A phenylalanine on the face of a helix was the most distinctive residue of this site, with a histidine, small hydroxyl side chains and several basic residues around it. The target was an HTH_XRE domain-containing protein from Propionibacteriaceae, and the binder was an 88-residue minibinder.

Target sequence: MRLISPEALRQYMSFRHYSVRGLAARVGCSHSTIGFLIKGTRKNTKPEIACKIAEALDCPVDALFVAKVSHVSREVAA

Starting binder: SNPNNIPLSPSQLRIVARKIAEKLGVTPTGEVERDPKYPYRLKVEEGTVYIDEIVEEDGEILVGADFRPNGVDEDYDPNFVPVIIPKN

Folding the sequences together gives this model.
């Protein structure tokens, strides 16, 4: 999944009073995973991590991430 | 440490230290060291930089580090410092 906006993520974290380390602990990931996202260094993250970030921030995953469509149709390969 | 971290060569570590020092405006006091908790540690005059994660993306190596200035207490939220270095 791809982060829509690092600024939006930072704003949700501020509103919910999460530090980088605090959000990482709630999500169960390395704080650098959160750090790369909020700095815009990395835009992609695993769907499981994206969902846990949204859950921790009490927002829909679609508020923060493109929840969708891979650029390839893997599901129809057979 | 983290099994997903990419080991860095001595020359790569010198590049990382230089980029971190330039980005923060800090003065290293020695070489990059191993750390019991983090993959690496860089001591600077102004505090300590802890190198946390080293991953590859799109042919580049992404390095994430935390800067803890001298004199901050344990609840200080360290500044996260990303740098990018070449793969080689």
């Amino acid at each position: 999944m791809r982060l829509i906006s690092p600024e939006a993520l930072r704003q949700y974290m501020s509103f919910r009073h999460y530090s980088v380390r605090g959000l990482a602990a709630r999500v169960g990931c390395s704080h650098s995973t959160i750090g790369f996202l909020i700095k815009g260094t990395r835009k992609n993250t695993k769907p499981e991590i994206a969902c846990k970030i949204a859950e921790a921030l009490d927002c829909p995953v679609d508020a923060l991430f493109v929840a969708k469509v891979s650029h390839v149709s893997r599901e129809v390969a057979a | 440490s983290n099994p997903n971290n990419i080991p860095l060569s001595p020359s790569q570590l010198r590049i990382v230290a230089r980029k971190i020092a330039e980005k923060l405006g800090v003065t290293p006091t020695g070489e990059v060291e191993r750390d019991p908790k983090y993959p690496y540690r860089l001591k600077v005059e102004e505090g300590t930089v802890y190198i946390d994660e080293i991953v590859e993306e799109d042919g580049e190596i992404l390095v994430g580090a935390d800067f803890r200035p001298n004199g901050v207490d344990e609840d200080y939220d360290p500044n996260f410092v990303p740098v990018i270095i070449p793969k080689n």

Nothing was measured in a lab: the structures were predicted, and every effect was called from those predictions. Each step was made on the best design so far, which I call the baseline.

Step 1 was D66M, on the binder's third strand. D66 had formed a salt bridge with target R21 and both touched and hydrogen-bonded to H31. Following the mutation, the complex was predicted to be much more stable, and it became the baseline. M66 kept only the packing against H31, but binder V55 reached R42, the G64 backbone bonded to S32, and D77 bonded to the V20 backbone. A nonpolar neighbour for the histidine ring may have let the whole binder settle better, outweighing the lost salt bridge.

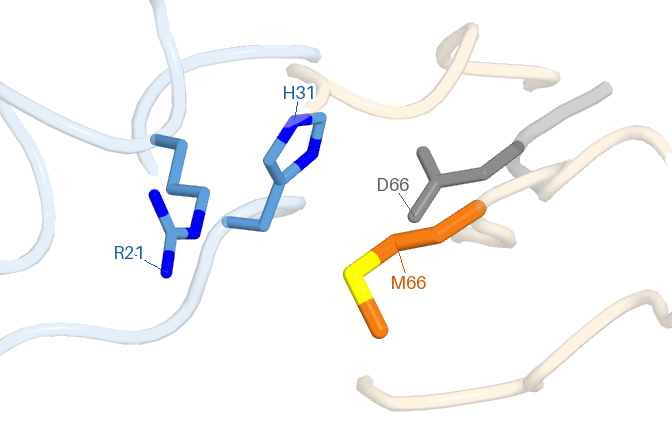
D66M beside target R21 and H31, with the old side chain in gray, the new one in orange and target residues in blue. In every panel, a dashed line is a polar contact in that particular model; the description keeps to bonds found in a majority of the models.

Step 2 was V63K, on the same strand, where valine had only grazed target F36. With lysine in place, the binder was predicted to underperform the baseline badly. It could not be placed reliably on the target. Strand side chains alternate sides, so V63 may mainly support the binder's own fold, a job that suits a charged residue poorly.

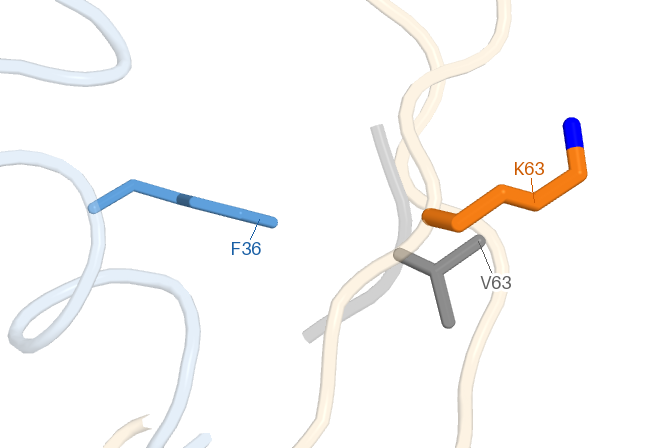
V63K near target F36, laid onto the baseline's pose.

Step 3 was V63Y+D75W. Besides V63's slight contact with F36, this involved a binder loop residue whose backbone had bonded to target R21. Carrying both, the binder formed a predicted interaction weaker than the baseline's. It also docked differently, with the Y63 backbone bonded to H31 and W75 lying against F36, T41 and R42. The tryptophan may have favored a rival arrangement, but the two effects could not be separated.

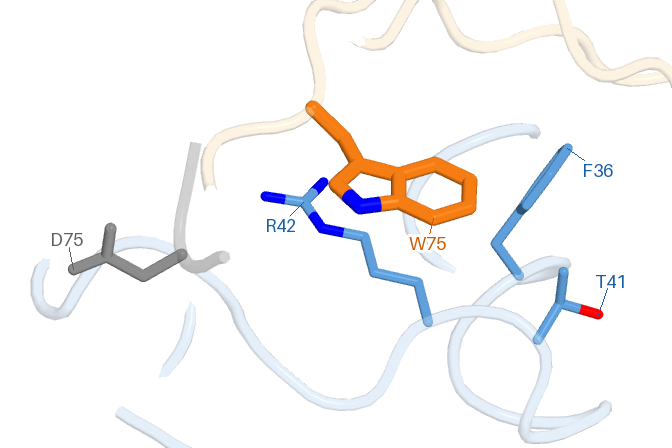
D75W with target F36, T41 and R42, the old binder laid onto the new pose.

Step 4 was F80L, in a binder loop. F80 had rested against target S32, G35, F36 and K39. By prediction, the mutation left the binder holding the target far less tightly. L80 touched V20, H31, G35 and I38 instead, and binder D77 and P78 lost their hydrogen bonds to H31. In this background, leucine may have pulled the loop out of position.

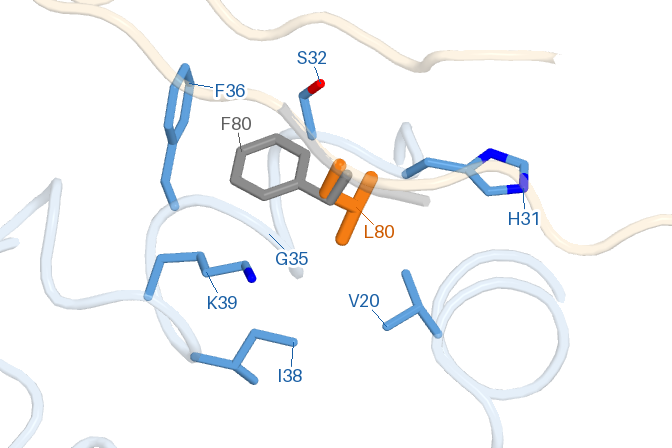
F80L among target V20, H31, S32, G35, F36, I38 and K39.

Step 5 was L62R+A65S+D77F+I84V. Binder L62 had covered target F36, T41 and R42, A65 had brushed S32, and I84 had touched T41. D77 had nestled against S19, V20 and R21, bonding to the backbones of the latter two and to H31. The variant was predicted to be a much weaker binder than the baseline, and no dependable pose emerged. Putting arginine beside R42 and removing D77's carboxylate were both plausible causes, though neither was isolated.

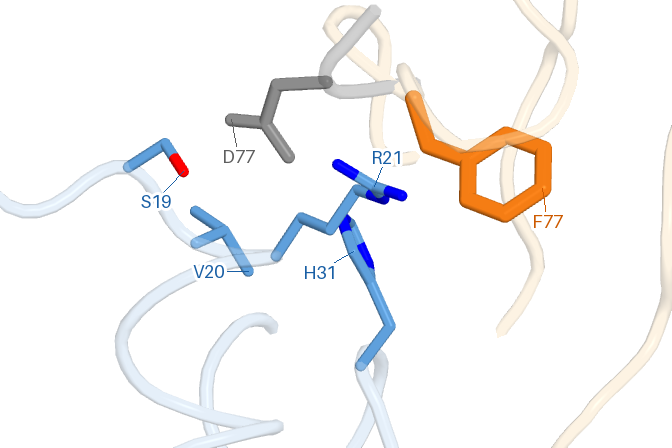
D77F near target S19, V20, R21 and H31, laid onto the baseline's pose.

Step 6 was P3E+E53R+L62Y+F80L. Binder P3 had made no lasting contact, while E53 had bonded to target S30 and T33, touched F36 and paired with R42. L62 still covered F36, T41 and R42, and F80 lay along the helix from S32 to K39. Following these mutations, the modelled complex was more stable, and all four were carried forward. E3 now touched C29 and bonded to S30 and T33, while binder S1 made a backbone bond with G28. R53 lay against F36, Y62 kept the leucine's partners, L80 faced V20, H31 and G35, and binder E57 gained a bond to N44. Recruiting the N-terminus may have helped, but this step alone could not assign credit.

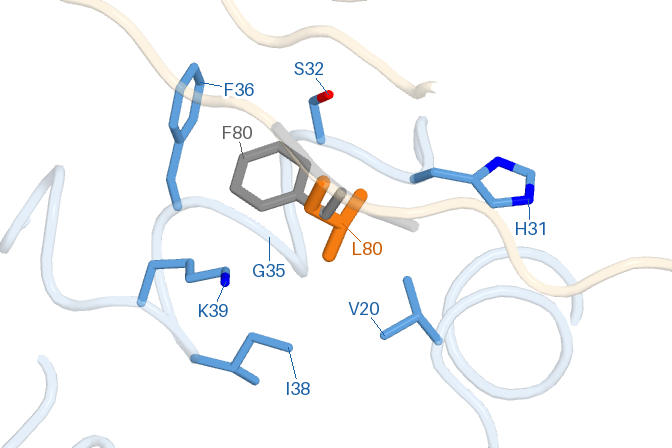
F80L, one of this step's mutations, with target V20, H31, S32, G35, F36, I38 and K39.

Step 7 was L80F+I84V. Binder L80 had touched target V20, H31 and G35, and I84 had touched T41. With the pair in place, the binder appeared in the prediction to outbind the baseline, and replaced it. F80 returned to S32, G35, F36 and K39, while V84 only skimmed T41. Binder E3 also reached I49, and the G64 backbone regained its bond to S32. A preference for phenylalanine over leucine would agree with step 4, although the valine could have contributed.

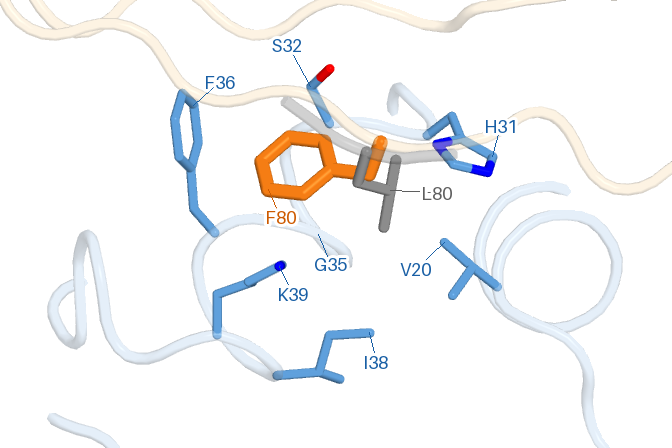
L80F with target V20, H31, S32, G35, F36, I38 and K39.

Step 8 was E3R+V55I+E74Q+D75F. Binder E3 had bonded to target S30 and T33 and touched C29 and I49. V55 had leaned on R42, the E74 backbone had bonded to R21, and D75 had lightly touched R21. Carrying these, the binder formed a far weaker predicted interaction than the baseline, with no trustworthy placement. Arginine cannot accept hydrogen bonds as glutamate does, and the set stripped away negative charge facing a basic surface. Either could have mattered.

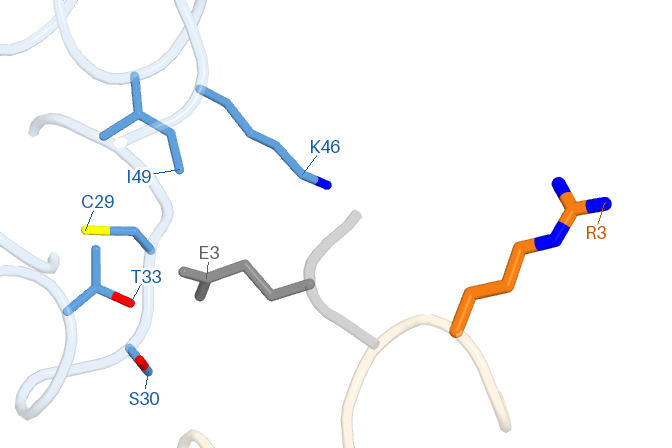
E3R near target C29, S30, T33, K46 and I49, laid onto the baseline's pose.

Step 9 was F80S, again replacing the binder ring that lay against target S32, G35, F36 and K39. The mutation was predicted to leave the binder holding on more tightly, and it joined the baseline. S80 made only glancing contact with V20, H31, G35, I38 and K39. Elsewhere, binder E57 gained a salt bridge with K68, and E3 let go of I49. The local contacts did not explain the gain. Perhaps serine let the loop relax without wedging toward V20 and H31 as leucine had.

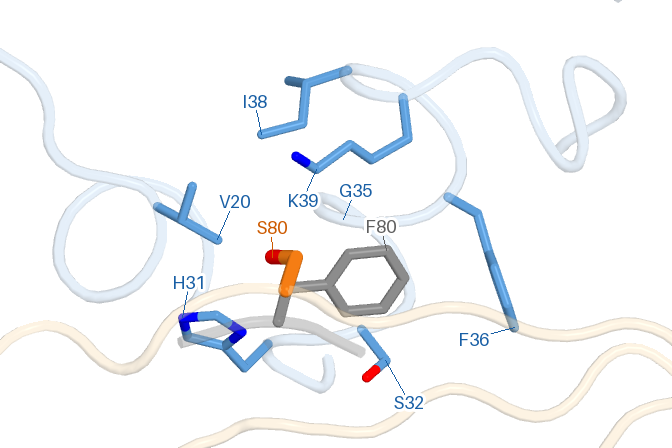
F80S among target V20, H31, S32, G35, F36, I38 and K39.

Step 10 was R53E, restoring the original residue on the binder's second strand, where arginine had lain against target F36. The variant was predicted to be a weaker binder than the baseline. E53 still touched F36 and bonded to S30 and T33, but binder E3 lost its bonds to those same side chains and its contact with C29. The glutamates probably competed for one site, whereas arginine left it to E3.

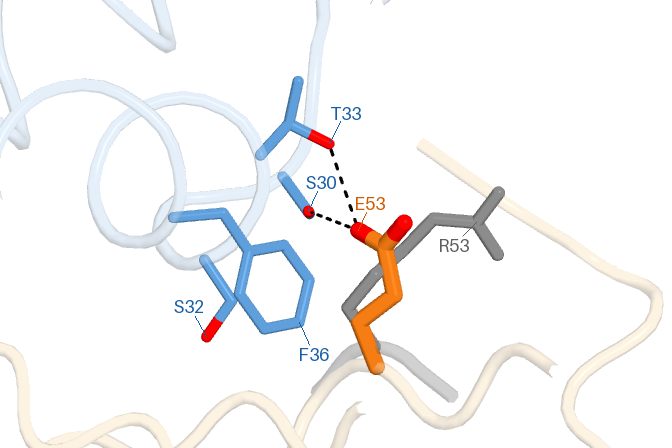
R53E beside target S30, S32, T33 and F36.

Step 11 was D52G. Binder D52 had sat against target S32, bonding to its side chain and to the backbones of H31 and S32. Following the mutation, the complex was computed to be much less stable, and its arrangement became uncertain. Aspartate is well suited to capping the free backbone NH groups at the start of a helix. Glycine probably removed that anchor and may also have loosened the strand.

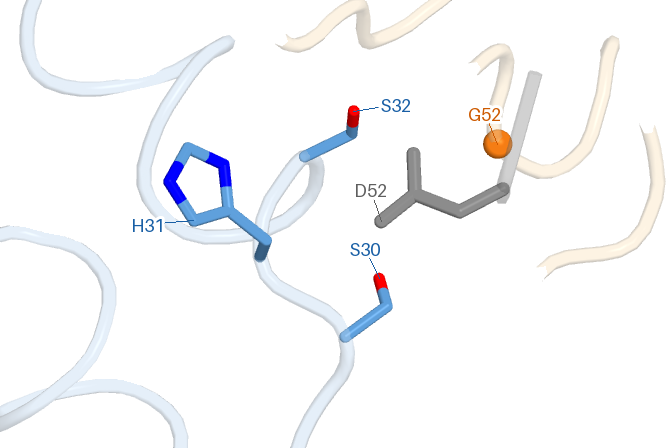
D52G near target S30, H31 and S32, laid onto the baseline's pose.

Step 12 was V63L, a conservative change to the binder residue that grazed target F36. With leucine in place, the binder was predicted to fall far short of the baseline. L63 touched F36 just as lightly. Binder D77 gained a salt bridge with R21 and S80 bonded to S32, but D52 packed less against S32, and the G64 bond to S32 and the E57 pairing with K68 disappeared. Since lysine and tyrosine had also appeared in poorer variants, the strand may need valine's compact, beta-branched shape.

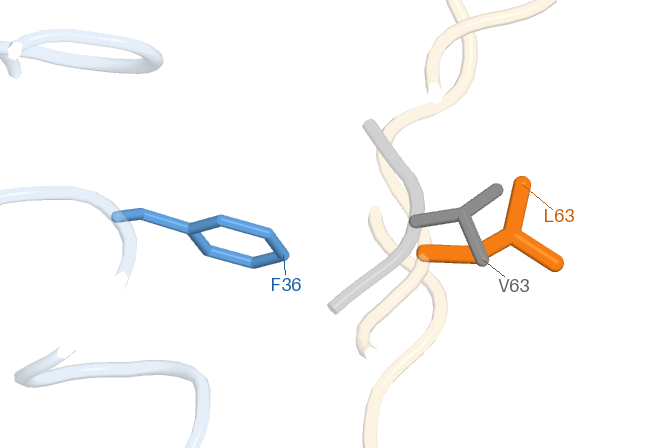
V63L beside target F36.

Step 13 was Y62L, reverting the binder tyrosine that covered target F36, T41 and R42. Carrying leucine, the binder formed a weaker modelled interaction than the baseline. L62 touched the same residues, but binder E57 shifted against R42 and lost N44 and K68. The broader ring may have filled this patch better and helped position E57.

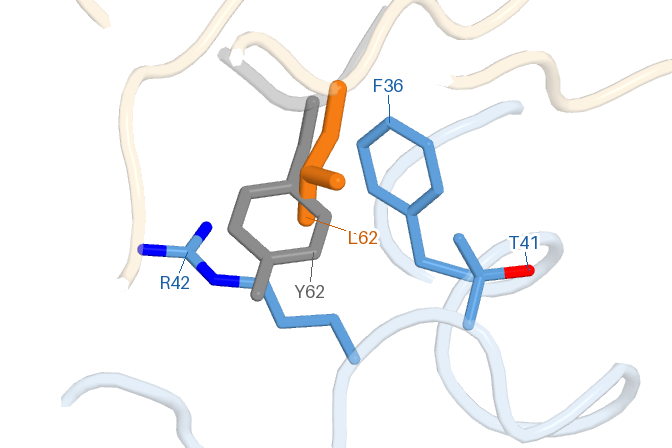
Y62L with target F36, T41 and R42.

Step 14 was E57W+E74V. Binder E57 had formed salt bridges with target R42 and K68 and bonded to N44, while E74 had reached R21 through its backbone. The prediction was that the pair left the binder holding on far less tightly, and it offered no reliable pose. Losing the acid among basic partners seemed the likelier cause, but E74V was not tested separately.

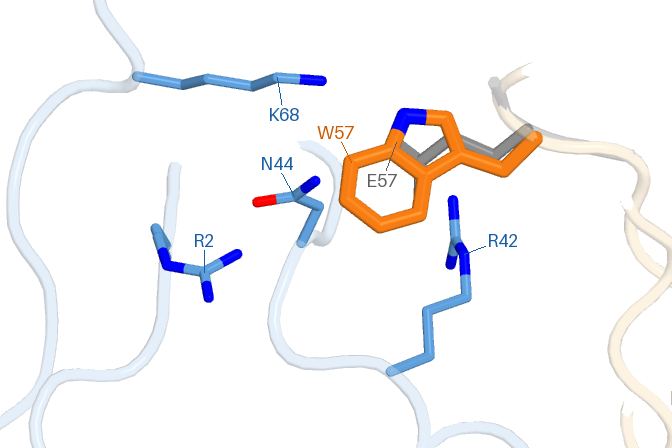
E57W near target R2, R42, N44 and K68, laid onto the baseline's pose.

Step 15 was D77Y. Binder D77 had tucked against target S19, V20 and R21, bonding to the V20 and R21 backbones and to H31. Carrying tyrosine, the binder was expected to be much weaker than the baseline. Y77 merely brushed H31, and the backbone bonds from binder E74 to R21 and G64 to S32 were lost. Like D52, this aspartate probably capped the start of a target helix, which a bulky ring could not do. That would also fit D77F in step 5.

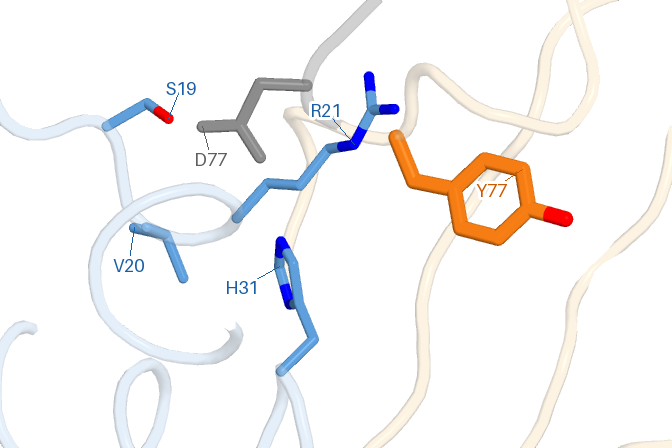
D77Y beside target S19, V20, R21 and H31.

Step 16 was D52A+V55A+Y62A+E74R. Binder D52 had gripped target H31 and S32, V55 had touched R42, Y62 had covered F36, T41 and R42, and the E74 backbone had bonded to R21. Following these mutations, the predicted complex was far less stable, with no convincing docked arrangement. Steps 11 and 13 pointed to the loss of D52 and Y62, although their shares here were unknown.

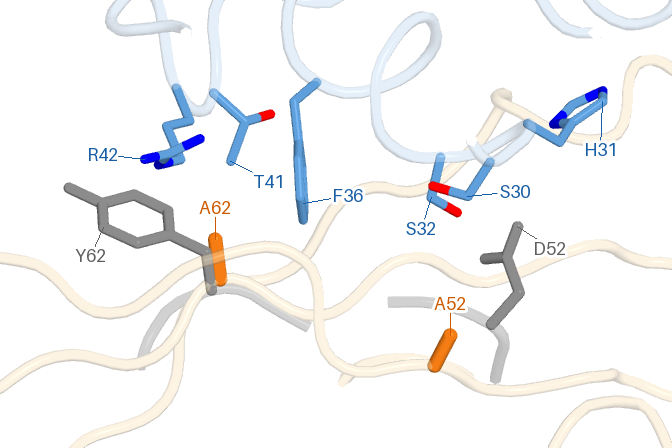
D52A and Y62A near target S30, H31, S32, F36, T41 and R42, laid onto the baseline's pose.

The best design overall came from step 9 and carried P3E+E53R+L62Y+D66M+F80S+I84V. It was predicted to bind far better than the start, with a confidently modelled interface.

Final binder: SNENNIPLSPSQLRIVARKIAEKLGVTPTGEVERDPKYPYRLKVEEGTVYIDRIVEEDGEIYVGAMFRPNGVDEDYDPNSVPVVIPKN

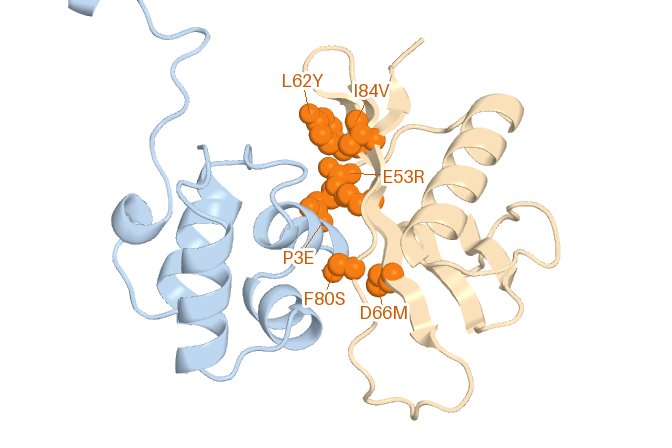
The final complex, with the target in pale blue, the binder in pale orange and side chains that differ from the start as orange spheres.

For this target, the predictions favored small acidic side chains at two helix starts: binder D52 at target H31 and S32, and binder D77 at V20 and R21. Around them, they favored methionine at binder position 66 against H31, and tyrosine at 62 over F36, T41 and R42. Glutamate at 57 suited R42, N44 and K68, and glutamate at 3 suited S30 and T33, though both were changed only alongside other mutations. Arginine at 53 lay against F36 without competing with E3. Position 63 did best as valine, and position 80 as a small serine despite its sparse contacts.

The predictions argued against removing either aspartate anchor, putting an aromatic ring at 77, enlarging V63, placing leucine at 80, or crowding a second acid onto S30 and T33. Acids were favored where they had a well-placed partner, but as D66M showed, a salt bridge alone did not make a residue worth keeping.